Tuning a minibinder against a bacterial acyltransferase

The starting design is a 79-residue minibinder that lays two strands against a bacterial acyltransferase, shown here possibly as a single domain.

Target: MKTFSPSAQIKIGNGVGVNGVSITARTKTISIGDGTIIAANVCIMDSDFHSIFPPENRLTNPGLELDSDVIIGKNVWIGTRAVILKGVTIGDNSVIAAGSVVTRSIPENSIAGGVPATVKKSIFPKEVSKRKI

Starting binder: SDRPAIINIDLNLDYRGGDTNKEVVEYLANEVAENLSGYSDVELEQISDDRAKITARYEDHEVTISFYYDDDTITIKLE

The binder's first strand makes backbone hydrogen bonds along target Val18 to Ala25, and its fifth does likewise along target Ala8 to Ile12. In a loop, binder Pro4 rests on target Leu64, and binder Ile6 on target Arg26 and Phe49. All structures and binding effects here are computed, not measured. Each step changes the baseline, meaning the best binder so far.

Problem: Does E79Y, on the fifth strand, improve predicted binding over the baseline?

Solution: No, predicted binding declines. Binder Glu79 has no steady target contact, and tyrosine only grazes target Phe4. The ring finds little to hold, though that does not explain the decline. The baseline stays.

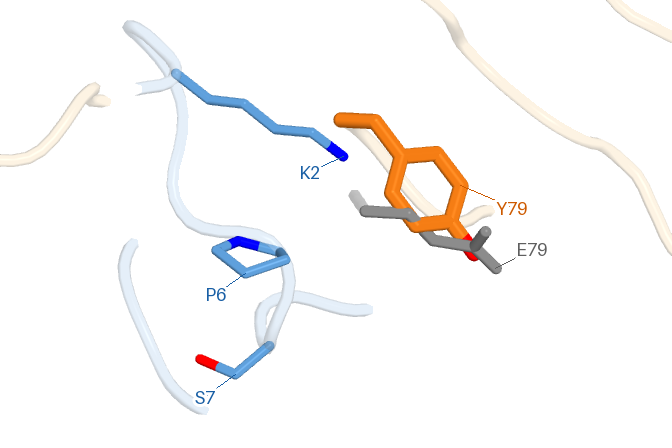
E79Y near target Lys2, Pro6 and Ser7, with the old side chain gray, the new one orange and target residues blue. In every panel, a dashed line is a polar contact in that particular model; the text counts only contacts that most of the models share.

Problem: Does E79R disrupt the modelled association?

Solution: Yes, modelled association weakens, and the change is dropped. Arginine finds no steady partner, the pose shifts, and binder Ile7 loses its packing on target Ala8. Both replacements remove a negative charge, which may matter without direct contact.

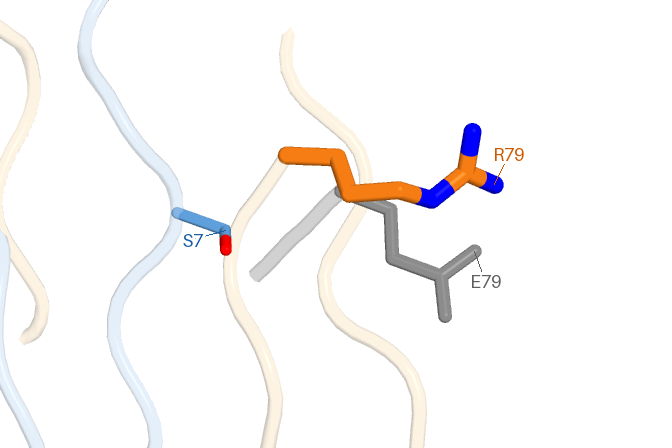
E79R near target Ser7.

Problem: Is I74L, on the fifth strand, predicted to enhance affinity, reduce it or be neutral?

Solution: It enhances predicted affinity and joins the baseline. Leucine keeps the backbone hydrogen bond to target Ile12 and adds packing against it, perhaps because its branch lies farther from the backbone. Binder Thr75 gains a hydrogen bond to target Lys11, although binder Ile7 loses its hold on target Ala8, Ile10 and Ala25.

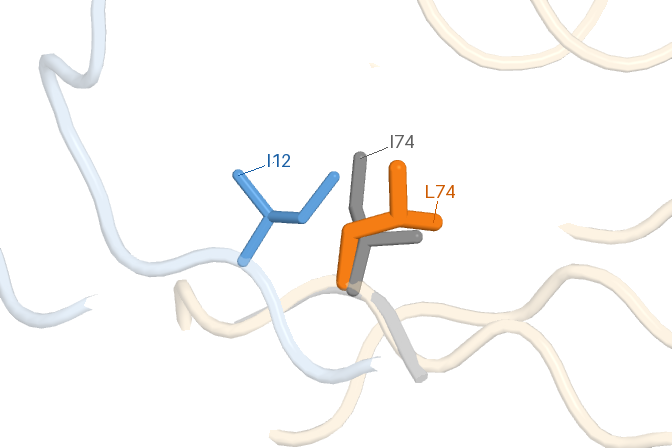
I74L beside target Ile12.

Problem: What would you expect R3L, N8T and L13E together to do to binding?

Solution: They are predicted to weaken it greatly and are discarded. No reliable pose emerges. In the baseline, binder Arg3 and Asn8 touch the target lightly, while binder Leu13 pairs its backbone with target Val18. A charge beside that valine could be costly, but no change is tested alone.

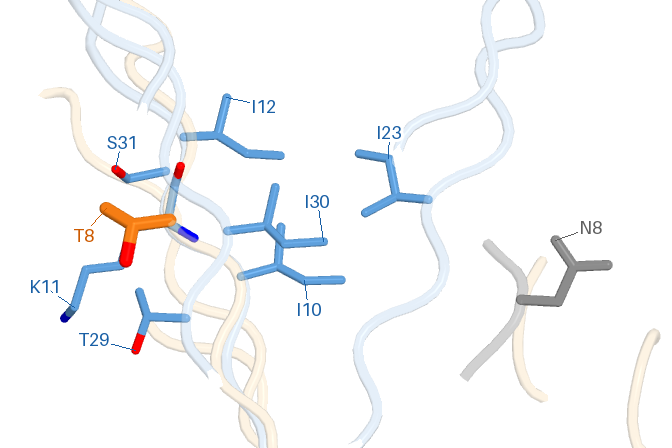
N8T, with the variant laid onto the earlier pose, near target Ile10, Ile12 and Ile23.

Problem: How would binding shift with D2N, D10T and L78K?

Solution: It is predicted to strengthen, and all three are kept. Binder position 2 still has no steady contact. Binder Thr10 packs against target Gly20, whereas aspartate only brushed target Val21 and Ser22. Binder Lys78 retains the backbone pairing with target Ala8 and adds hydrogen bonds to the backbones of target Pro6 and Arg26, a role suited to its long, amine-tipped side chain. Binder Ile7 and Asn12 also regain hydrogen bonds. The credit belongs to the set.

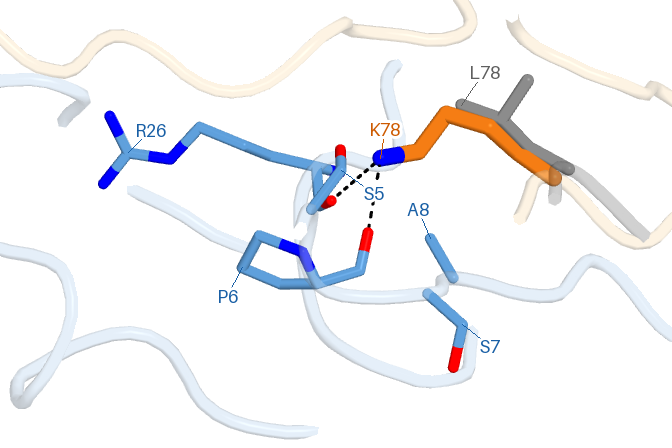
L78K among target Pro6, Ala8 and Arg26.

Problem: True or false: the L11H, H61Y, L74F variant is predicted to bind less tightly than the baseline.

Solution: True, its predicted binding is weaker, so the baseline stands. Binder Leu11 packs against target Ile12, Val18 and Val21 and pairs with the target's backbone, whereas histidine merely skims target Gly20. Binder Phe74 preserves leucine's contacts, and Tyr61 gains packing on target Phe4. The lost grip at position 11 is the likeliest cause.

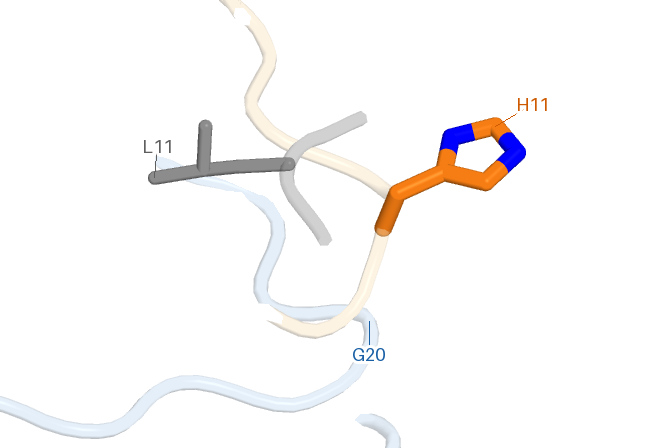
L11H near target Gly20, with the old binder laid onto the new pose.

Problem: Does D70E, on the fourth strand, improve predicted binding?

Solution: No, predicted binding is on a par. Neither acidic side chain makes steady contact with the target, so the extra length presumably goes unused. Binder Asp70 stays.

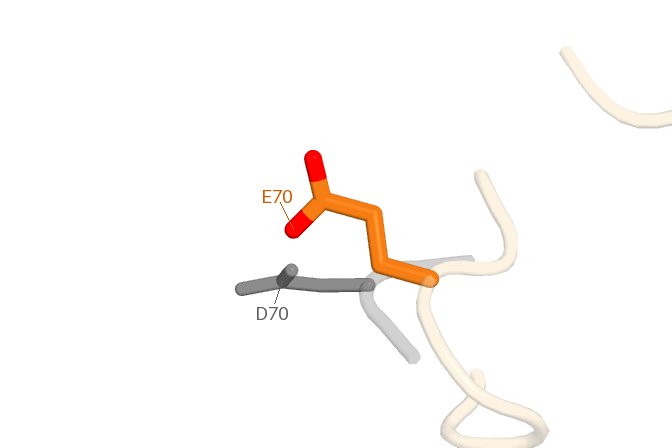
D70E, with no target residue close enough to draw.

Problem: Do L11H, N12D and L74E disrupt the modelled association?

Solution: Yes, modelled association suffers severely, and the set is rejected. No dependable pose remains. The baseline's two leucines both pack against target Ile12, and its Asn12 bonds to the backbone of target Gly20. Polar and charged groups probably suit this oily patch poorly.

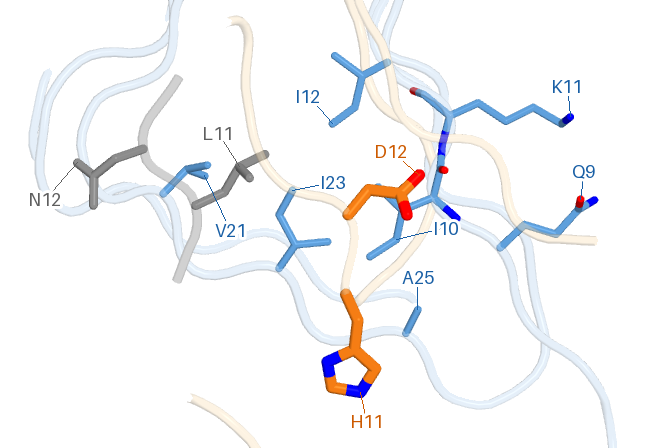
L11H and N12D, with the variant laid onto the earlier pose, near target Ile10, Ile12 and Val21.

Problem: Classify the predicted effect of I7V, R16K and L74V on affinity.

Solution: They reduce predicted affinity and are not kept. Binder Val7 preserves the backbone bond to target Ala25, and Lys16 newly brushes target Gly15. Binder Val74 keeps its backbone bond but no longer packs on target Ile12. Like the original isoleucine, valine branches near the backbone, which may explain the lost contact.

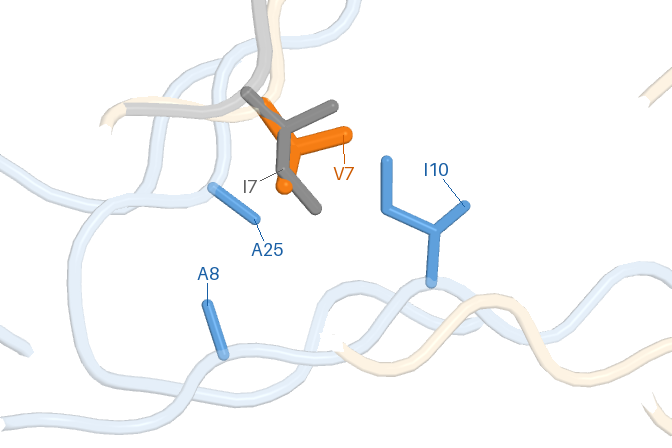
I7V near target Ala8, Ile10 and Ala25.

Problem: What would you expect P4L, Y15P and T75V to do to binding?

Solution: Probably nothing: predicted binding is about equal, and the baseline holds. Binder Leu4 covers target Pro6, Arg26 and Leu64, as proline does. Binder Pro15 gains packing on target Gly17, while Val75, lacking a hydroxyl, loses the hydrogen bond to target Lys11. Gains and losses may cancel.

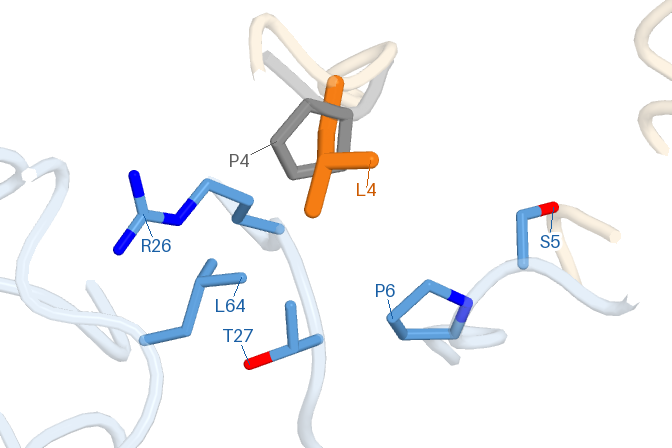
P4L beside target Pro6, Arg26 and Leu64.

Problem: How would binding shift with R3K, in the opening loop?

Solution: Predicted binding hardly shifts. Binder Arg3 only grazes target His50 and Leu59, and lysine has no steady contact, so little seems at stake. Arginine remains.

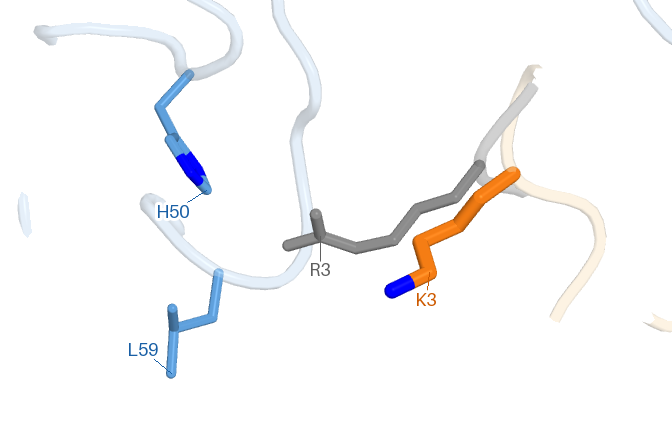
R3K near target His50 and Leu59.

Problem: True or false: the L11E, N12S, I76A variant is predicted to bind less tightly than the baseline.

Solution: True, its predicted binding is far weaker, and it is set aside. Binder Glu11 loses leucine's packing and backbone bonds. Binder Ser12 hydrogen-bonds to target Asn19 instead of Gly20, and Ala76 keeps the backbone bond to target Ile10. A charge facing hydrophobic residues is the main suspect, though the other changes may contribute.

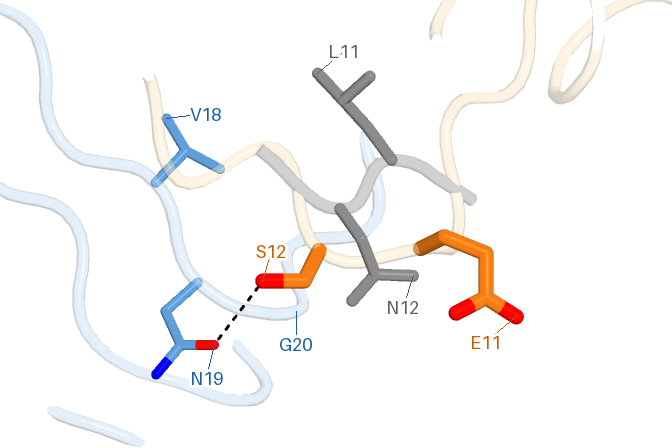
L11E and N12S near target Val18, Asn19 and Gly20, with the old binder laid onto the new pose.

Problem: Does Y15P alone, in the loop after the first strand, improve predicted binding?

Solution: Yes, predicted binding improves, and proline enters the baseline. Tyrosine only brushes target Gly15 and Val16, whereas proline packs on target Gly17, its compact ring plausibly suiting this glycine-rich loop. Binder Leu13 gains packing on target Ile12, while binder Leu11 loses it on target Val18 and Val21. P4L and T75V together apparently masked this benefit earlier.

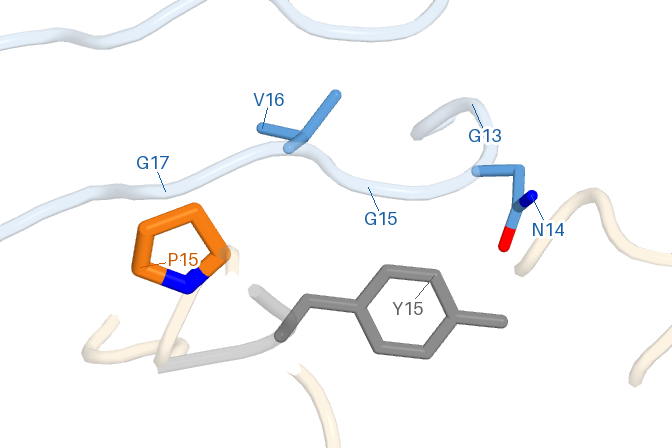
Y15P beside the target loop from Gly13 to Gly17.

Problem: Does I9V, on the first strand, disrupt the modelled association?

Solution: No, modelled association is essentially unaffected. Valine loses the packing on target Ile10 but keeps the backbone bond to target Ile23, which may matter more. Binder Ile9 is retained.

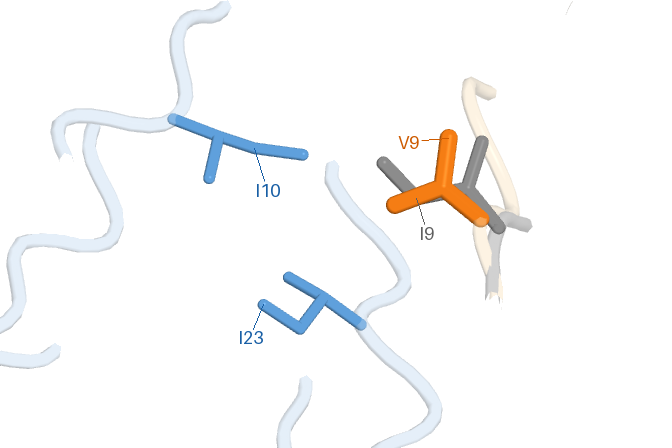
I9V near target Ile10 and Ile23.

Problem: Classify the predicted effect of I7H, I9V and K77V on affinity.

Solution: They sharply reduce predicted affinity and are dropped. Binder His7 and Val9 lose the backbone bonds to target Ala25 and Ile23, and nearby contacts with target Thr24, Arg26 and Phe49 loosen. Binder Val77 packs on target Gln9, as lysine does. Since I9V alone is tolerated, histidine may be unsettling the strand, though it is not tested separately.

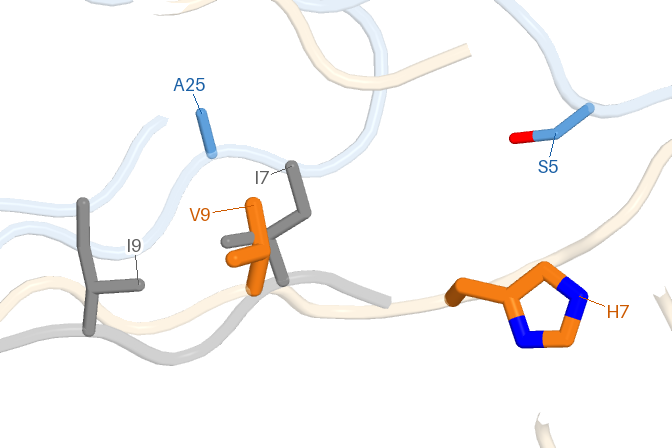
I9V and I7H near target Ser5 and Ala25, with the old binder laid onto the new pose.

Problem: What would you expect R3Q to do to binding?

Solution: Probably nothing, as predicted binding stays about level. Glutamine trades arginine's faint contacts with target His50 and Leu59 for packing on target Pro62, again suggesting a tolerant position. The baseline is unchanged.

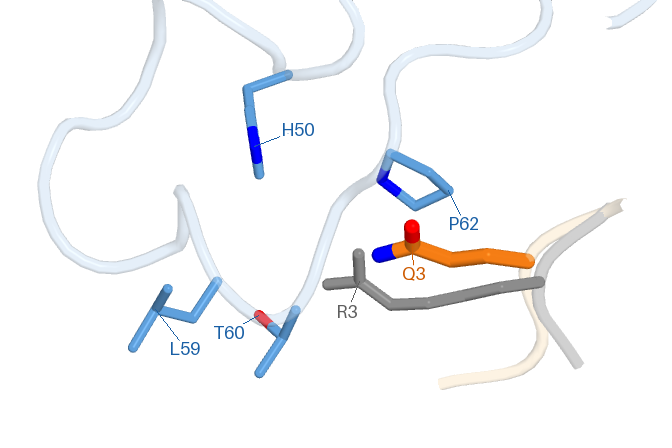
R3Q near target His50, Leu59 and Pro62.

The best design carries D2N, D10T, Y15P, I74L and L78K. It is predicted to bind far better than the start, with a confidently modelled interface.

Final binder: SNRPAIINITLNLDPRGGDTNKEVVEYLANEVAENLSGYSDVELEQISDDRAKITARYEDHEVTISFYYDDDTLTIKKE

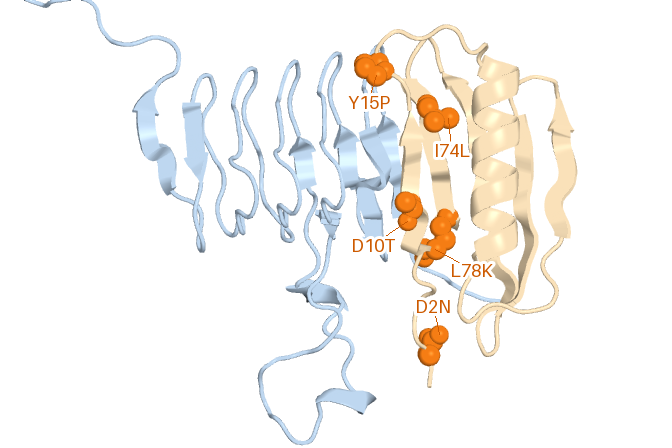
The final complex, with the target pale blue, the binder pale orange and changed side chains as orange spheres.

The predictions favor a binder that pairs with both target strands, through its positions 7, 9, 11 and 13 on one side and 74, 76 and 78 on the other. They favor hydrophobic side chains at 7, 9, 11 and 13, leucine at 74 against target Ile12, and proline at 15 against target Gly17. Threonine at 10 and hydrogen-bonding side chains at 8, 12, 75 and 78 fit the best model, though none is tested alone. Binder Pro4 and Ile6 supply nonpolar contact around target Arg26, Phe49 and Leu64, while positions 3 and 70 tolerate the substitutions tried singly. The predictions disfavor tyrosine or arginine at 79 and, on the evidence of combined changes, histidine at 7 or 11 and glutamate at 11, 13 or 74.